# Fitting a nanobody to a DUF465 protein

Let's begin with a methionine. It sits on a helix of our target, a DUF465 domain-containing protein, offering a greasy side chain in a site rich in glutamines and acidic residues.

Here is the target: MFHEFRDEISVLKASNPHFDKIFEQHNQLDDDIKTAEQQNASDAEINQMKKQKLKLKDEIHAMIMEYKEQQKPKHV

And here is our starting binder, a nanobody: EVQLVESGGRLVRTGGSLRLSCAASGRTFSKYGMGWFRQAPGKEREVVAAIHAGLPIAWHADFVKGRFTISRDNAKNTVYLQMNSLKPEDTAVYYCAAISGPGINMRNPAYWGQGTQVTVSS

This is the structural model for those sequences.
Amino acid sequence: MFHEFRDEISVLKASNPHFDKIFEQHNQLDDDIKTAEQQNASDAEINQMKKQKLKLKDEIHAMIMEYKEQQKPKHV
Amino acid sequence: EVQLVESGGRLVRTGGSLRLSCAASGRTFSKYGMGWFRQAPGKEREVVAAIHAGLPIAWHADFVKGRFTISRDNAKNTVYLQMNSLKPEDTAVYYCAAISGPGINMRNPAYWGQGTQVTVSS
């Protein structure tokens, strides 16, 4: 997820406890969804998990973009 | 450390309903994903349902779909299993379990309760 921003992610994980928490929750949801599919969870249950994962992904992306904007060099 | 104590198992008739409770000791109950397992005589222990610690997600095994519902009350440090439309095949010892993380992957629970017997008569 967001491999093109791995450096930004590494910095944010180390410096922002909230970012680190939601990044780990997102990654754990991948395993949770895979497990639920293997156990034949209902479509509604799977869709709710995917909805929660998407919410975390959007928040992660927003935090990455905010960090990148703060780091843009100013050109003369 | 977490201690888990199940209660509510009893003899019920086919078609009946029963609610199991699992009381957890410890300040960090809200950080653990929780699940229910069952083991019938001569069968392997199998996962029945699981519920996430903080996100509004849960799942139920196909063999109980539409009949059983897992829930939790973090204020009371308790997880529940509501069992409806009970069948003789549901006869088993039911175990509460917790994993070390918040998820729903019940592959390797860190903590187990003692179990509570549910018997469904015809």

The structures and outcomes you'll hear about are all computed, not measured, and real binding may differ. Residues are numbered sequentially along each chain, without an antibody numbering scheme.

That methionine is the target's Met49. Against it lie the binder's Ile57 and Trp59, from the CDR2 loop, and Ile104, from CDR3. Each trial makes a change to the best design so far, which I'll call the working design.

## Around the target's Met49 and Thr35

Trial 1 puts leucine in place of the binder's Ile57, and the predicted effect is much weaker binding. Isoleucine rests against the target's Leu29, Met49 and Gln52, while the leucine variant cannot be placed reliably. These side chains are the same size, so the position of the branch probably matters.

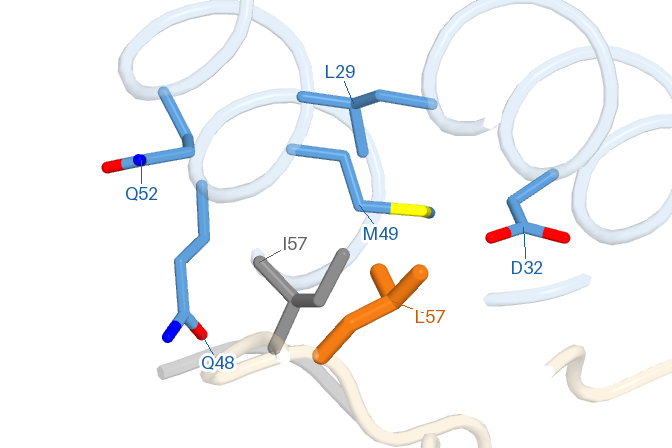
Leucine in place of Ile57 near the target's Leu29, Met49 and Gln52, with the old side chain gray, the new one orange and target residues blue. The close-ups each come from a single predicted structure, whose polar contacts are dashed; only those that persist from model to model count as bonds in the text.

If we put valine in place of the binder's Asn105, the working design is expected to remain by far the better binder. Asparagine hydrogen-bonds to the target's Asp31 and Thr35. Valine's side chain cannot make such bonds, which may be why no dependable complex emerges.

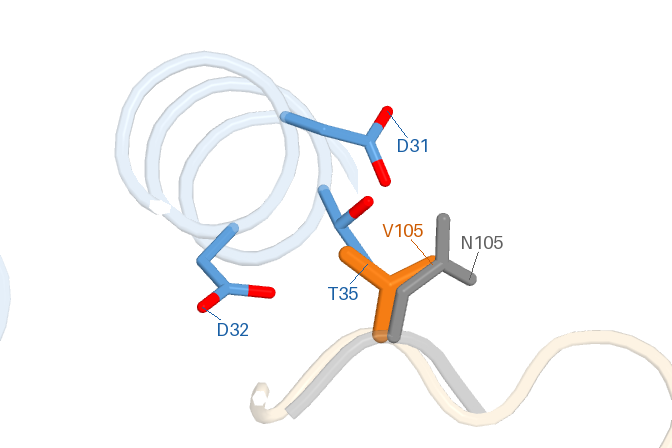
Valine in place of Asn105, laid onto the earlier design's pose beside the target's Asp31, Asp32 and Thr35.

Introduce threonine in place of the binder's Ile57, and you get a steep decline in predicted binding. The binder's position becomes uncertain. Threonine branches at the beta carbon, as isoleucine does, but its hydroxyl is presumably a poor neighbour for the target's Leu29 and Met49.

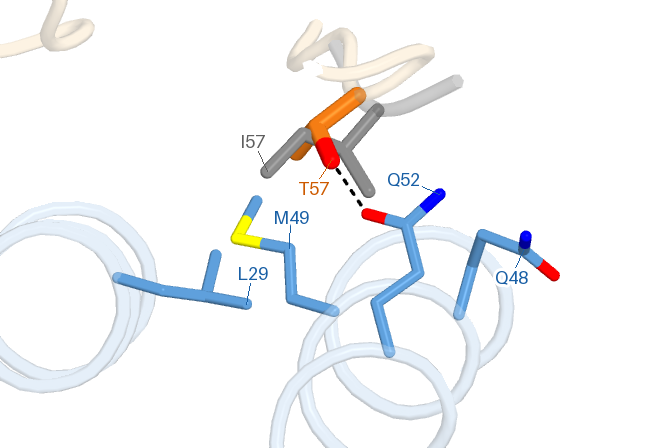
Threonine in place of Ile57, with the target's Leu29, Gln48, Met49 and Gln52.

With histidine in place of its Ala58, the binder is predicted to hold the target less tightly. Alanine only grazes the target's Glu45 and Met49, and the variant gives no trustworthy arrangement, so the contacts leave this unexplained.

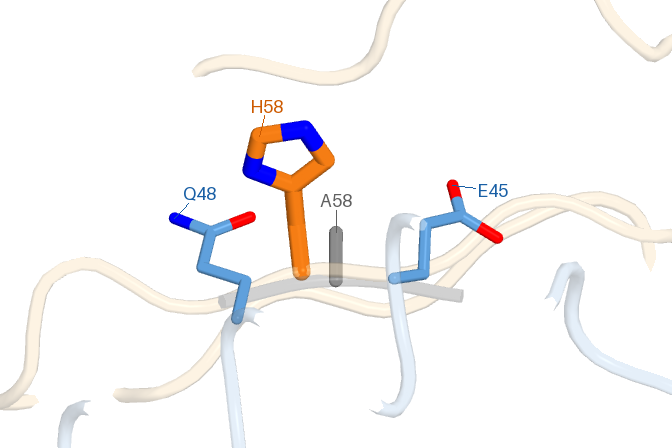
Histidine in place of Ala58, beside the target's Glu45 and Gln48.

The expected effect of valine in place of the binder's Ile57 is stronger binding. Valine lets go of the target's Leu29 but stays against Met49 and Gln52. Taken with leucine and threonine, this suggests a spot that suits a side chain both nonpolar and beta-branched. We carry Val57 forward.

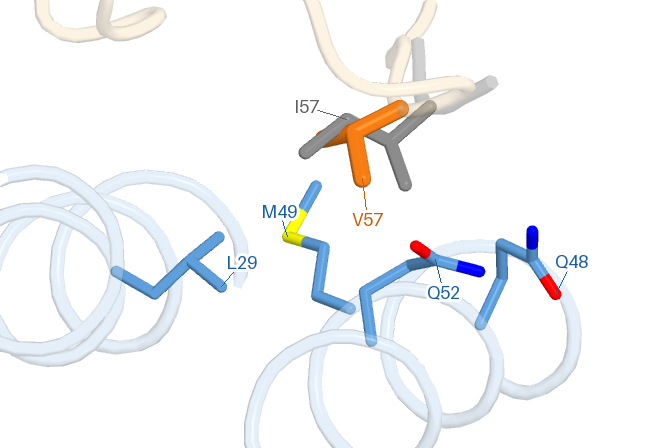
Valine in place of Ile57, among the target's Leu29, Gln48, Met49 and Gln52.

If leucine goes in place of the binder's Ile104, the variant is predicted to outperform the working design. Both residues lie against the target's Asp32 and Met49, with a backbone hydrogen bond to Asp32. Elsewhere, the binder's Val57 and Trp59 pick up the target's Gln48 and Ala36 respectively, while its Asn105 loses the bond to Thr35. Perhaps leucine lets the neighbouring loop settle better. Leu104 joins the working design.

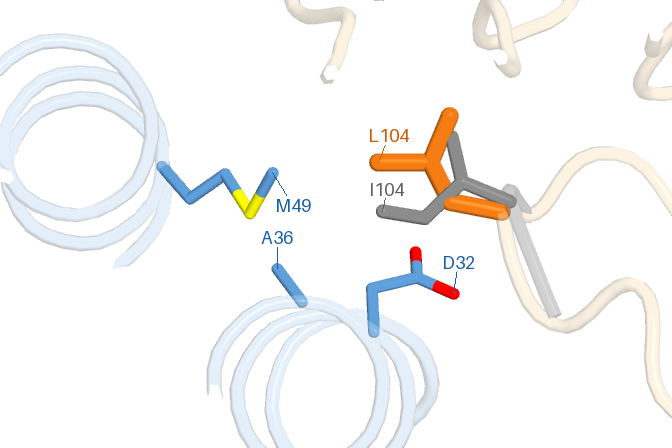
Leucine in place of Ile104, with the target's Asp32, Ala36 and Met49.

## Along the helix bearing the target's Leu29 and Asp32

Put valine in place of the binder's Leu55, and you get a decline in modelled binding. Either side chain reaches the target's Leu29, although the shorter valine may cover it less well.

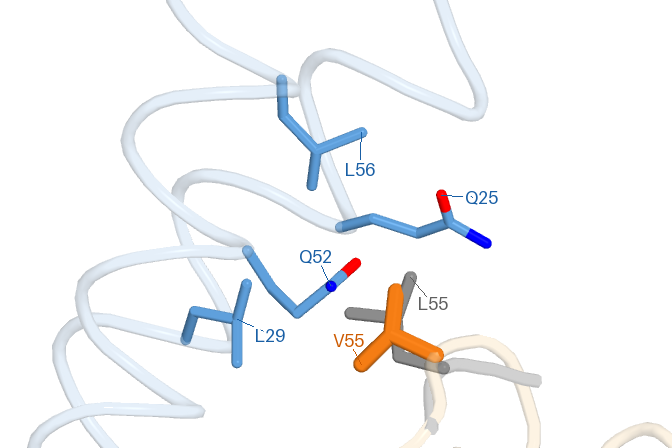
Valine in place of Leu55, with the target's Gln25, Leu29, Gln52 and Leu56.

With valine in place of Asn105, now tried alongside Val57 and Leu104, the binder is expected to bind far less tightly. Asparagine still offers a hydrogen bond to the target's Asp31 here, and with valine there is again no convincing placement.

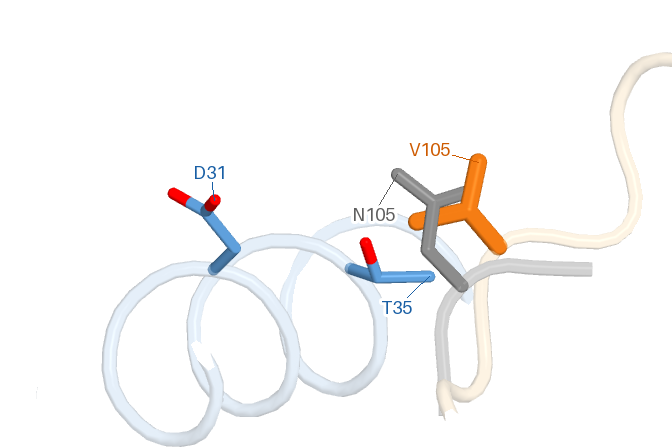
Valine in place of Asn105, near the target's Asp31 and Thr35.

The computed effect of methionine in place of the binder's Leu104 is that binding stays about the same. Methionine preserves the contacts with the target's Asp32 and Met49, as a flexible nonpolar chain plausibly would. The binder's Asp62 gains a backbone-to-backbone hydrogen bond with the target's Gln39, and its Asn105 trades the bond to Asp31 for a backbone bond to Asp32. We keep leucine.

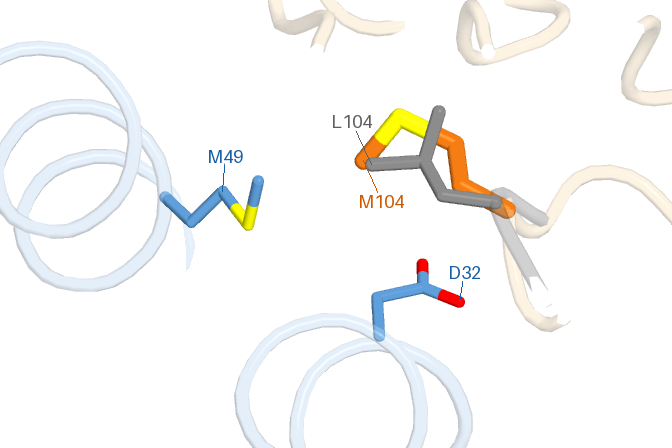
Methionine in place of Leu104, beside the target's Asp32 and Met49.

If we try alanine in place of the binder's Gly103, the working design stays well ahead in predicted binding. Glycine just brushes the target's Gln28 and Asp32, and the alanine variant finds no clear seat. The loop may need glycine's backbone freedom, or may lack room for a methyl group.

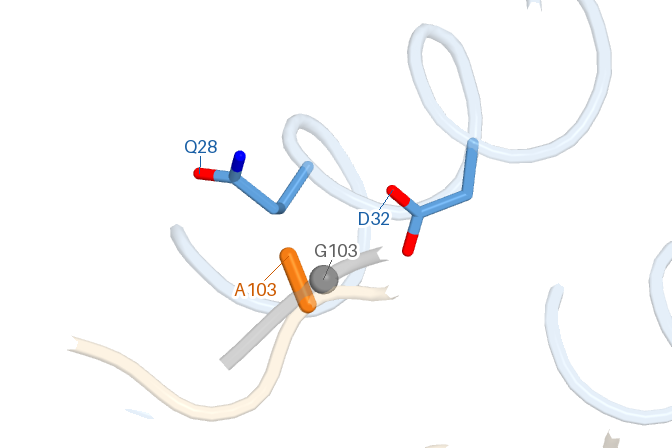
Alanine in place of Gly103, near the target's Gln28 and Asp32.

Bring in isoleucine in place of the binder's Leu55, and predicted binding drops. The side chain leaves the target's Leu29 for its Gln25 and Gln52. Valine fares worse here too, so beta branching seems ill suited to this position.

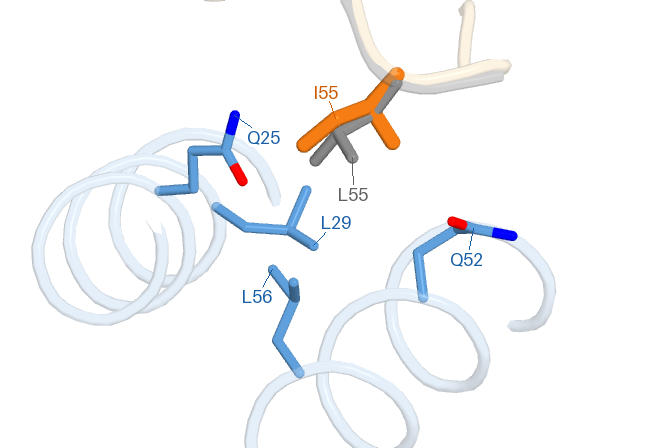
Isoleucine in place of Leu55, with the target's Gln25, Leu29, Gln52 and Leu56.

Given tyrosine in place of its Asn105, the binder is modelled as gripping much less tightly. Where asparagine bonds to the target's Asp31, tyrosine leaves the whole arrangement in doubt. Together with valine, it points toward a need for something small and polar.

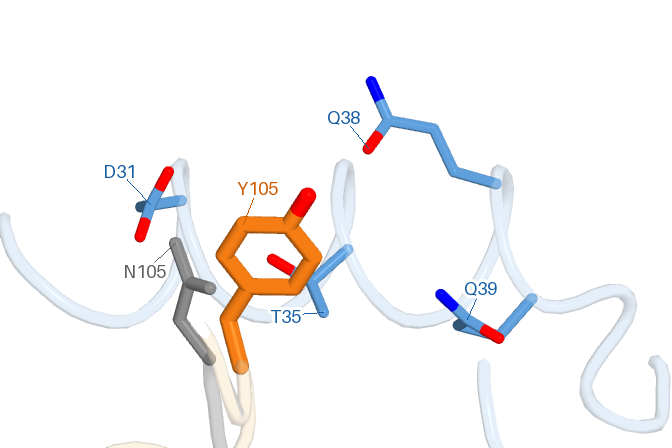
Tyrosine in place of Asn105, laid onto the earlier design's pose near the target's Asp31, Thr35, Gln38 and Gln39.

## Across the binder's CDR2 face

The predicted effect of phenylalanine in place of the binder's Val57 is far weaker binding. The ring keeps valine's partners on the target, Gln48, Met49 and Gln52, and adds Leu29. The binder's Arg107 even gains a hydrogen bond to the target's Gln38. But the binder's Pro56 comes away from Gln52, and its Trp59 from Met49. The bulky ring appears to make its contacts at its neighbours' expense.

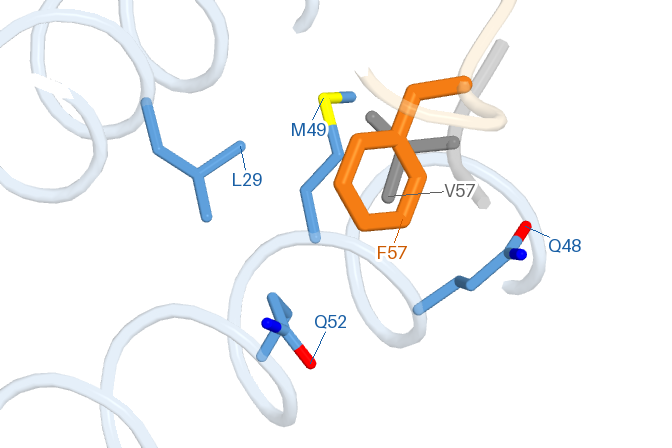
Phenylalanine in place of Val57, among the target's Leu29, Gln48, Met49 and Gln52.

If glycine goes in place of the binder's Leu55, the working design is expected to be much the better binder. No side chain remains to meet the target's Leu29, and the complex becomes uncertain. Lost nonpolar packing and a floppier loop could both contribute.

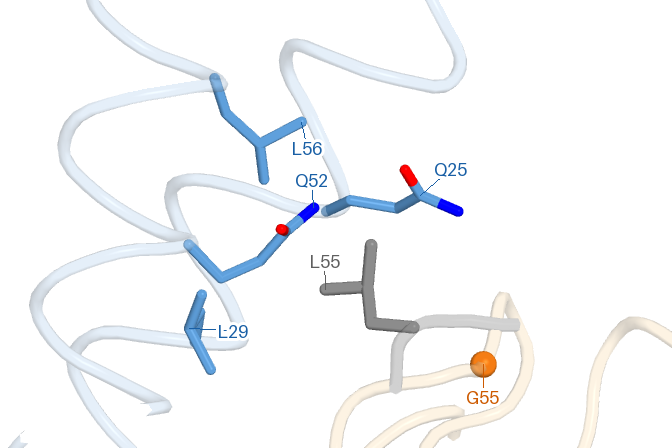
Glycine in place of Leu55, with the target's Gln25, Leu29, Gln52 and Leu56.

Introduce tryptophan in place of the binder's Ala58, and you get an improvement in predicted binding. Alanine hardly reaches the target's Glu45, whereas tryptophan rests against it. The broad indole may cover the glutamate's carbon chain in a way the smaller, more polar histidine cannot. We carry Trp58 forward.

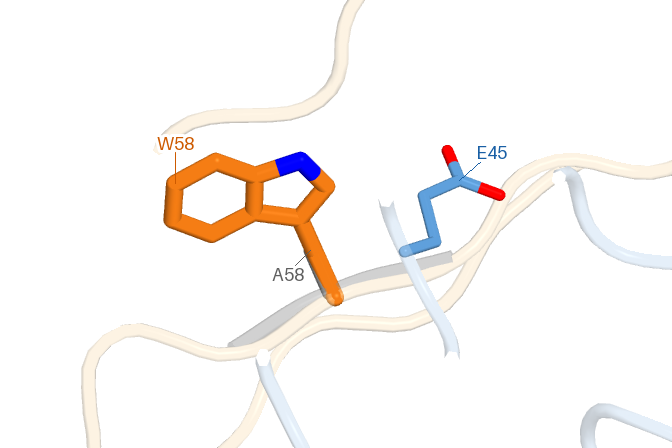
Tryptophan in place of Ala58, beside the target's Glu45.

With glutamine in place of its His52, the binder is predicted to bind more tightly. Histidine only skims the target's Asp32, but glutamine hydrogen-bonds to it, probably because its flexible arm brings an amide within reach of the carboxylate. Meanwhile the binder's Val57 gains the target's Leu29, its Trp59 leaves Ala36, and its Asn105 loses the bond to Asp31. This change is kept.

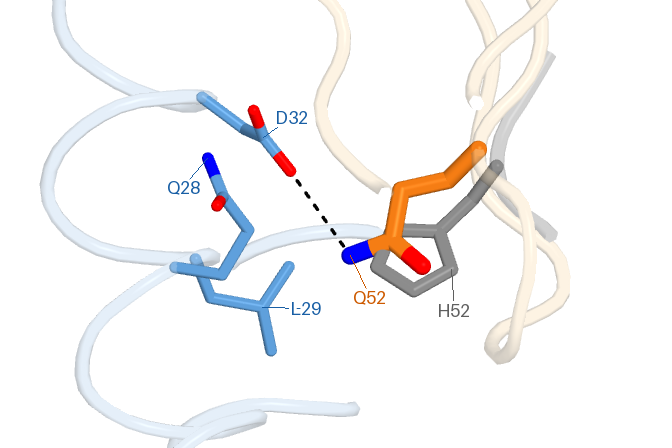
Glutamine in place of the binder's His52, with the target's Gln28, Leu29 and Asp32.

## The whole interface

The best design overall carries Gln52, Val57, Trp58 and Leu104. It is predicted to bind far better than the starting nanobody, and its interface is modelled with confidence.

Here is its sequence: EVQLVESGGRLVRTGGSLRLSCAASGRTFSKYGMGWFRQAPGKEREVVAAIQAGLPVWWHADFVKGRFTISRDNAKNTVYLQMNSLKPEDTAVYYCAAISGPGLNMRNPAYWGQGTQVTVSS

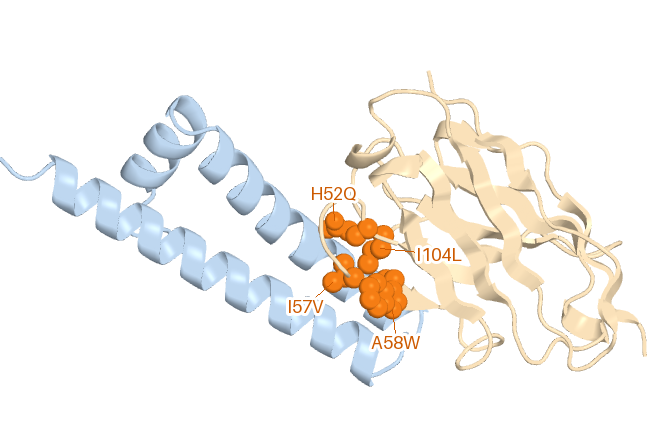
The whole final complex, with the target pale blue, the binder pale orange and the side chains that differ from the start as orange spheres.

So what does this target want? Over its Met49 and Leu29, the predictions favor carefully shaped nonpolar side chains from the binder: leucine at 55, a compact valine at 57, and leucine or methionine at 104. For the target's acids, they favor a glutamine at binder position 52 bonding to Asp32, and a tryptophan at 58 lying against Glu45.

The binder's Trp59 also covers Met49, its Pro102 meets Gln28, and its Pro56 and His60 make backbone hydrogen bonds to Gln48 and Glu45 respectively, though no trial tests these positions.

The predictions also favor keeping the binder's Gly103 and Asn105, although that asparagine ends without its hydrogen bonds to the target, so those may not be its whole role. They count against shrinking or beta-branching position 55, against leucine, a hydroxyl or a bulky ring at 57, against histidine at 58, and against valine or tyrosine at 105.